Interviewer: The target is a response regulator from Bradyrhizobium.

Target sequence: MNKLQLKVLIVEDEFFIALDAEEQVKSLGHTVVGTAVSAEQAIQLAGQERPDVVLMDIRLAGPTDGITAALEIRSRYGVEAIFVTANTDPSTLARAQSIDPVGVLQKPLTKDRLATQLARFAKKQ

Starting minibinder: RLPIYEMLRERADSLDDPEKRVLRELLYLLADGFEENPGAEMTEEDLELLVGVAWRMMKKSGDPEAVAEDIVRKFENWLAQ

Predicted structure:
């Protein structure tokens, strides 16, 4: 039986993109437990809010990127990530895929693609 | 190229539908925030995303003023970072 409602942590440092992502997650019937703008905030909120999954921008403000943040969140809390990226650079995409994430989505985020990734995650629960 | 706060004000000025009064007011408030915080930036694409997202949230909620207050709160928190 698939989990019907997920708790999603959004990690995105651009306000309007984060607001759009939040609206899309909620419109699909899921809960947004928080929005982080940095790797450090993402790790903190993942521990505090205990999300089911993290929607993680690969590029984040600060010295630590989203791939490193996702590894730390998995290590500490057992929480997996769906990556979001504007970057089509093959080496960045390969690096993201190498950690076996739930999925990788390209920006702009669309409701259909987000729904597909969240449904895939929910089926594995 | 216009500063982001001028683009927001122009978009707000163009909203004359009475149904969108709260959206119009929200855009003016966001414009003030950008003008007061020159390090914050937005593209024209982000502006159109904002307008669409905010409007959809207001329509779905049935309480557009509560939606606008929530968006302003999130915006202010984002500016503080």
């Amino acid at each position: 039986m698939n989990k019907l409602q997920l708790k999603v942590l959004i990690v995105e440092d651009e306000f309007f993109i984060a607001l759009d992502a939040e609206e899309q997650v909620k419109s699909l019937g899921h809960t947004v437990v928080g929005t982080a703008v940095s790797a450090e905030q993402a790790i903190q909120l993942a521990g505090q809010e205990r999300p089911d999954v993290v929607l993680m921008d690969i590029r984040l403000a600060g010295p630590t990127d989203g791939i490193t943040a996702a590894l730390e969140i998995r290590s500490r809390y057992g929480v997996e990530a769906i990556f979001v990226t504007a970057n089509t650079d093959p080496s960045t995409l390969a690096r993201a895929q190498s950690i076996d994430p739930v999925g990788v989505l390209q920006k702009p985020l669309t409701k259909d693609r987000l729904a597909t990734q969240l449904a895939r995650f929910a089926k594995k629960q | 190229r216009l500063p982001i706060y001028e683009m927001l004000r122009e978009r707000a000025d163009s909203l004359d539908d009475p149904e969108k009064r709260v959206l119009r007011e929200l855009l003016y408030l966001l414009a003030d925030g950008f003008e007061e915080n020159p390090g914050a930036e937005m593209t024209e694409e982000d502006l159109e995303l904002l307008v669409g997202v905010a409007w959809r949230m207001m329509k779905k909620s049935g309480d557009p003023e509560a939606v606008a207050e929530d968006i302003v709160r999130k915006f202010e928190n984002w500016l503080a970072q």

Designer: All structures and changes in binding here are predictions, not measurements.

Interviewer: Is V53->H in the binder something I'd regret ordering?

Designer: Probably; predicted binding gets far worse. V53, on helix 3, rests against the target's L19, D20 and E23. With histidine, no reliable complex emerges, perhaps because the ring is too bulky. The starting design stays as the template.

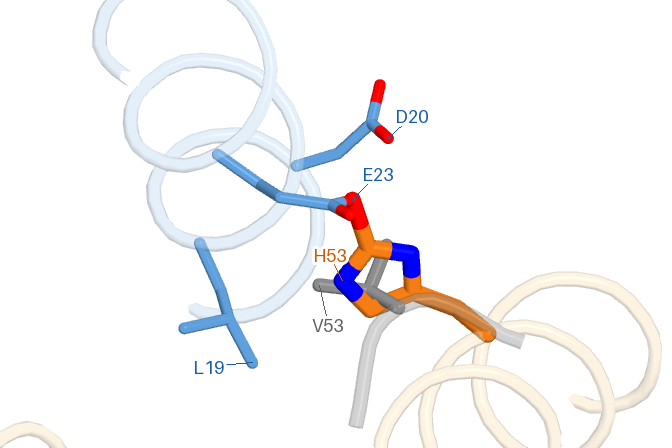
V53->H beside target L19, D20 and E23, with the old side chain gray, the new one orange and target residues blue. Only one of the repeated predictions is pictured each time, with dashes for its possible hydrogen bonds; the text goes by what most predictions agree on, which may be fewer bonds.

Interviewer: Does K74->W impair binding?

Designer: Yes, severely, in the prediction. K74, on helix 4, forms a salt bridge with target E22, though it also lies near the positive target K26. Tryptophan leaves the binder without a convincing placement. Losing the charge pair and adding bulk could both contribute.

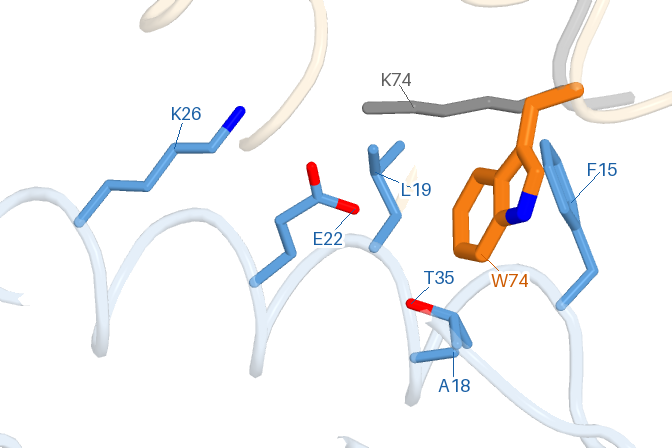
K74->W with target residues including F15, L19, E22 and K26.

Interviewer: Quick question: does V53->A make it bind better?

Designer: Yes, predicted binding goes up. Alanine keeps valine's contacts with target L19, D20 and E23, and binder R56 now lies against its salt-bridge partner, E23. A smaller side chain may let the helix settle more snugly. This becomes the template.

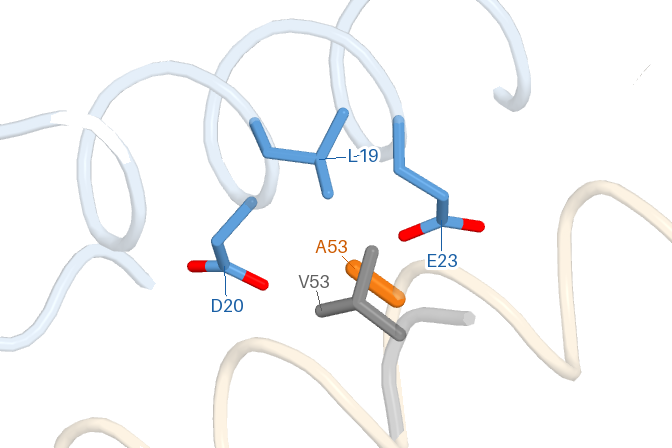
V53->A with target L19, D20 and E23.

Interviewer: Predict the consequence of D70->S for target engagement.

Designer: Weaker engagement is expected. D70, on helix 4, sits near target E22, another negative charge, while serine makes no lasting contact. A similar pairing of binder D46 with target E14 also disappears. Less repulsion should help, so the contacts don't explain this result.

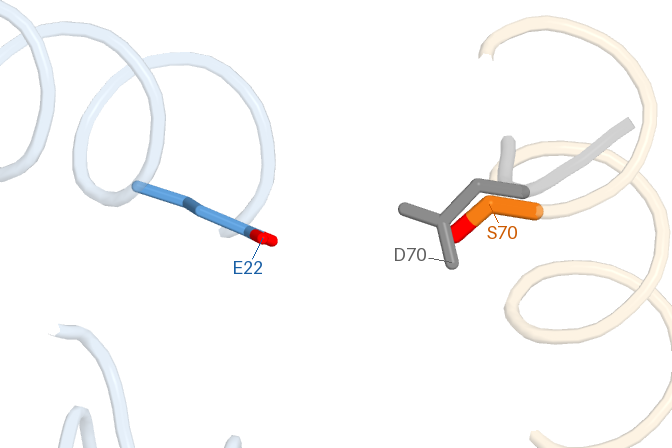
D70->S with target E22.

Interviewer: Does M57->N leave affinity intact?

Designer: No, predicted affinity drops sharply. M57, on helix 3, lies across target L19 and E23, and the asparagine variant has no dependable bound arrangement. A short polar side chain probably cannot cover that leucine as flexible, hydrophobic methionine does.

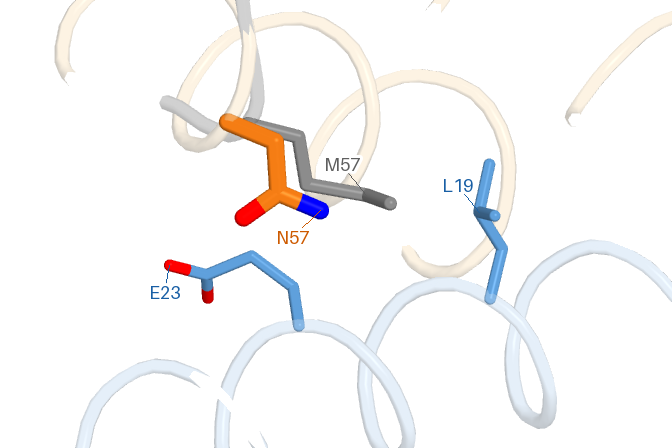
M57->N laid onto the earlier design's pose, with target L19 and E23.

Interviewer: Would I regret ordering F75->W?

Designer: Not really; predicted binding is about the same. Either ring reaches from helix 4 to target F15, suggesting that both supply enough aromatic surface. The template keeps phenylalanine.

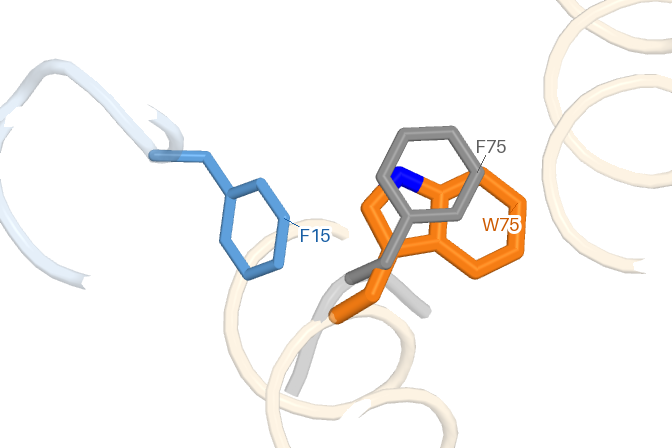
F75->W with target F15.

Interviewer: Does K60->R impair binding to the target?

Designer: No, it improves predicted binding. K60, on helix 3, donates a hydrogen bond to the backbone of target K26. Arginine instead forms a salt bridge with target E23 and leans on target S27. Binder M57 also gains contact with target E22, and binder D46 is no longer near the like charge of target E14. Arginine's broad, positive tip plausibly suits this acidic patch. The template now carries A53 and R60.

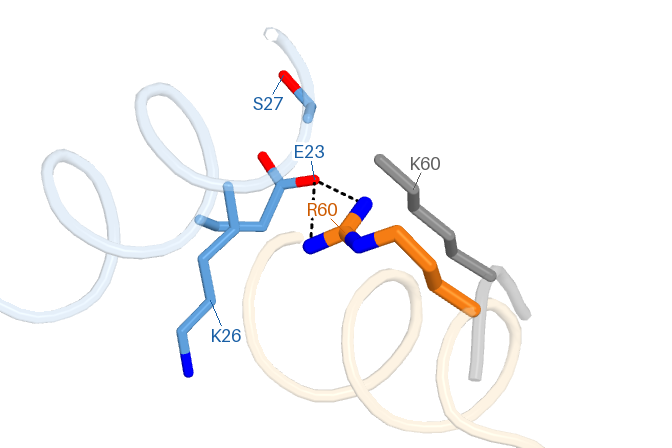
K60->R with target E23, K26 and S27.

Interviewer: Does W78->S make it bind better?

Designer: No, it is predicted to bind worse. W78, on helix 4, touches target F15 and hydrogen-bonds to the backbone of target D13. Serine loses that bond but still meets F15, as binder K74 now does. The small side chain probably makes a poor substitute for the broad ring.

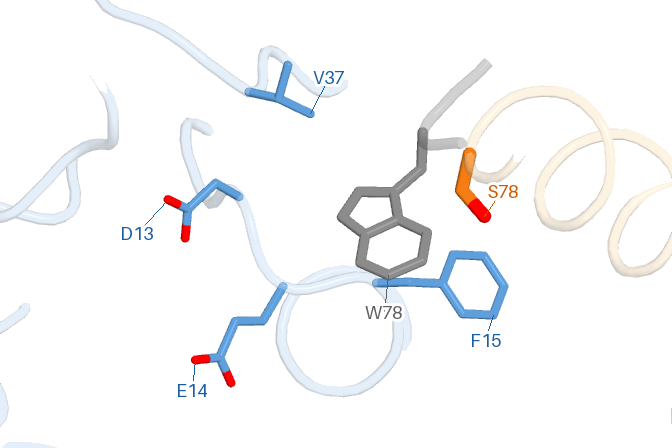
W78->S with target D13, E14, F15 and V37.

Interviewer: What would L49->I do to target engagement?

Designer: Little change is predicted. Both isomers contact target D20 from helix 3. Binder R56 loses a salt bridge with D20, while binder K74 is no longer close to the positive target K26, and those effects may offset each other. Leucine stays.

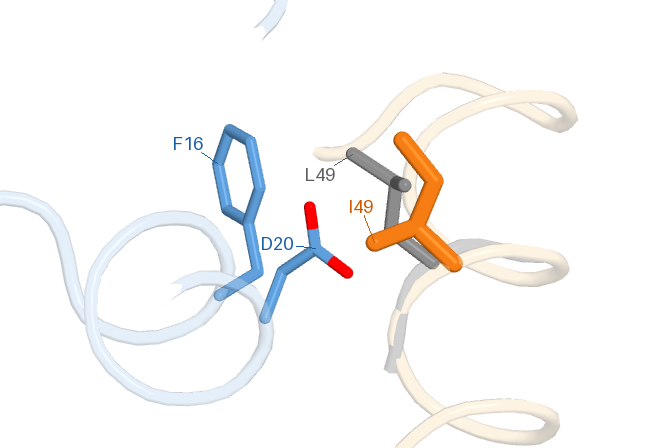
L49->I with target F16 and D20.

Interviewer: Does I71->W leave affinity intact?

Designer: No, computed affinity falls steeply. I71, on helix 4, meets target L19 in a hydrophobic contact. With tryptophan, the binder's position becomes uncertain, possibly because there is too little room for the ring.

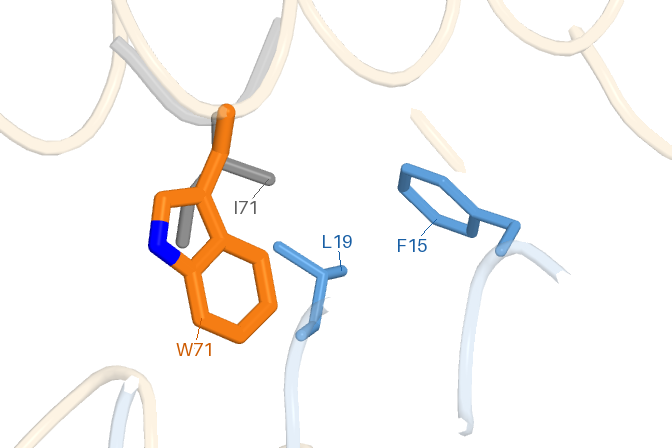
I71->W with target F15 and L19.

Interviewer: Is W78->I a replacement I'd regret?

Designer: Probably; modelled binding gets far worse. Tryptophan's contacts with target F15 and D13 give way to a complex too uncertain to interpret. Isoleucine has neither the ring nor its hydrogen-bond donor, so being hydrophobic seems insufficient. The contacts don't show why it fares worse than serine.

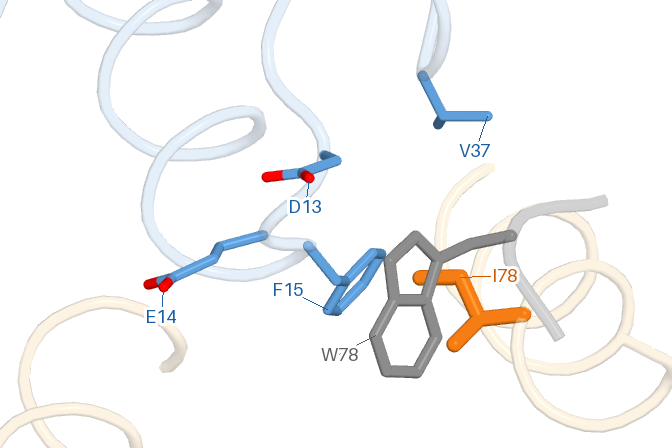
W78->I with target D13, E14, F15 and V37.

Interviewer: Does M42->I impair binding?

Designer: Yes, predicted binding is impaired. M42 reaches from a binder loop to target F16, and so does isoleucine, so the contacts offer no clear cause. Methionine's longer, unbranched chain may fit the ring better.

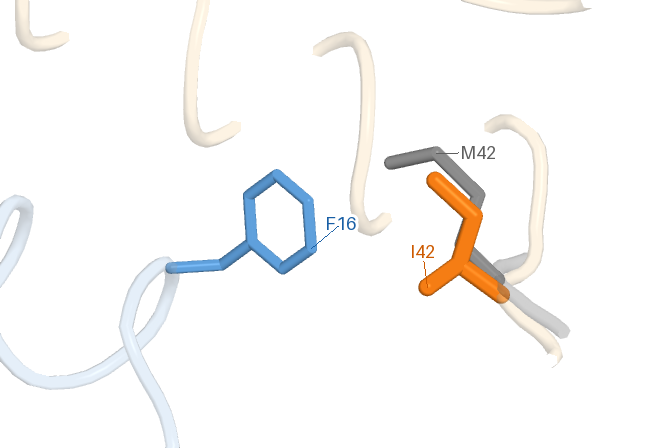
M42->I with target F16.

Interviewer: Quick question: does L30->V improve binding?

Designer: Yes, computed binding goes up. Neither residue, on helix 2, keeps contact with the target, but the interface shifts. Binder L49 gains target F16 and I17, and binder K74 gains target F15. Meanwhile, binder W78 loses its hydrogen bond to target D13, and binder Q81 leaves target V37. The benefit is presumably indirect, through how the binder's helices fit together. V30 joins A53 and R60 in the template.

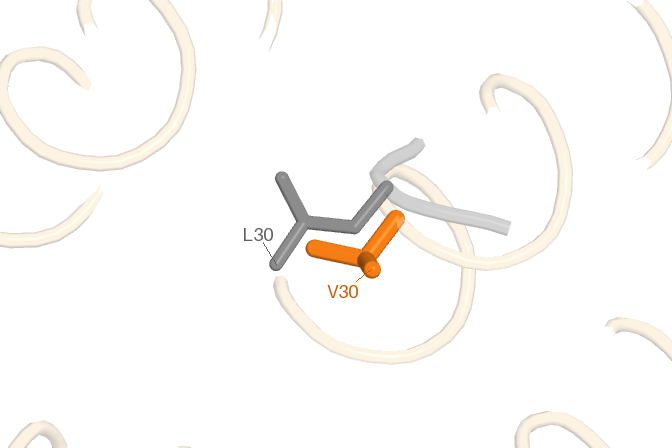
L30->V, with no target residue close enough to be drawn.

Interviewer: Predict the consequence of A53->T for engagement.

Designer: Engagement is expected to weaken. Threonine keeps alanine's contacts with target L19 and E23, but binder M57 loses target E22. Threonine is branched and about valine's size, so this step, like the others here, suggests that space is tight. Alanine stays.

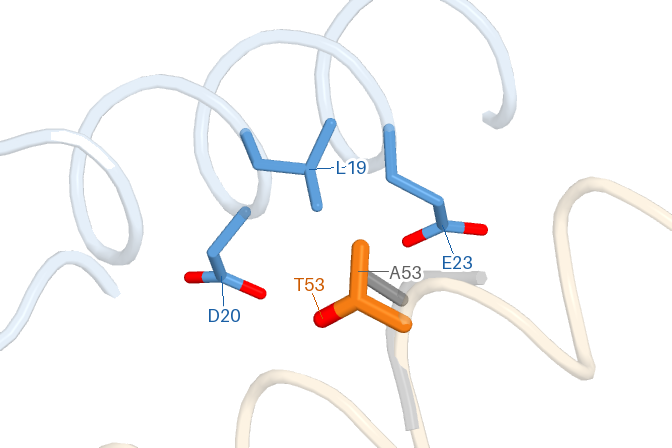
A53->T with target L19, D20 and E23.

Interviewer: With V30 in place, does L49->I leave affinity intact?

Designer: Yes, predicted affinity is essentially intact. Leucine now touches target F16, I17 and D20, whereas isoleucine retains only D20, and binder R56 again loses its salt bridge to that aspartate. The contacts don't explain why these losses cost so little. The template is unchanged.

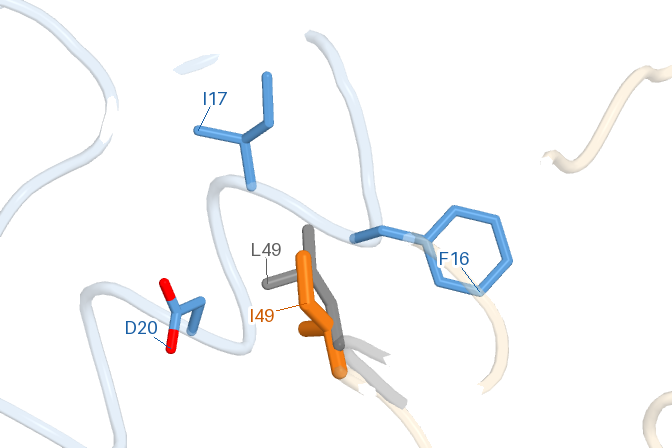
L49->I with target F16, I17 and D20.

Interviewer: Would I regret ordering I71->W on this template?

Designer: Probably; predicted binding gets far worse. Tryptophan touches target L19 as isoleucine does, but binder A53 and M57 both lose that leucine, and binder L49 loses target F16. The large ring seems to prop helix 3 away from the target.

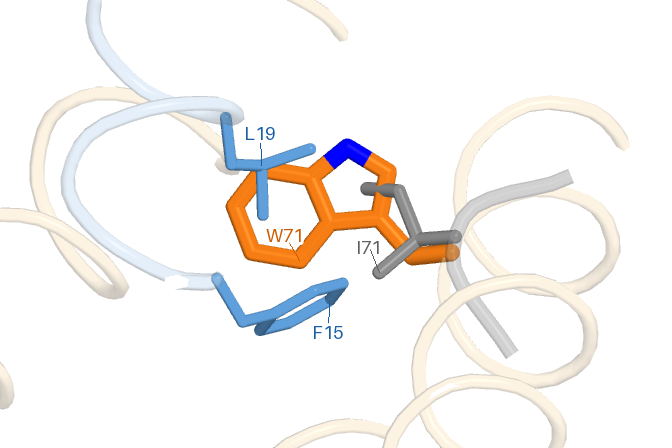
I71->W with target F15 and L19.

Interviewer: Which design comes out best?

Designer: The one combining L30->V, V53->A and K60->R. Its predicted binding is far better than the starting design's, and its interface is modelled with confidence.

Final sequence: RLPIYEMLRERADSLDDPEKRVLRELLYLVADGFEENPGAEMTEEDLELLVGAAWRMMKRSGDPEAVAEDIVRKFENWLAQ

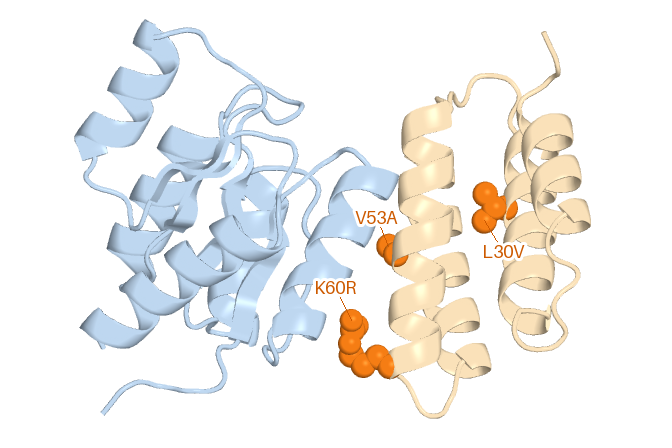
The whole final complex, with the target pale blue, the binder pale orange and side chains that differ from the start as orange spheres.

Interviewer: So what does this target want from a binder?

Designer: The predictions favor hydrophobic cover for the target's F15, F16 and L19. Against F15, they favor tryptophan at binder position 78 and an aromatic ring at 75, where phenylalanine and tryptophan do about equally well. F16 is surrounded by binder F34, M42, D46, L49 and L50, with methionine preferred to isoleucine at 42, while 49 accepts leucine or isoleucine. Around L19, size appears decisive: the binder does best with a small alanine at 53, a long methionine at 57 and a compact isoleucine at 71.

They also favor positive charges facing the target's acidic patch. Binder R56 pairs with target D20 and E23, binder R60 with E23, and binder K74 with target E22. Away from the interface, valine is preferred to leucine at binder position 30.

In the binder, the predictions argue against extra bulk at 53 or 71, a short polar residue at 57, tryptophan at 74, and serine or isoleucine at 78. They also favor keeping D70 over serine, despite the like charge nearby.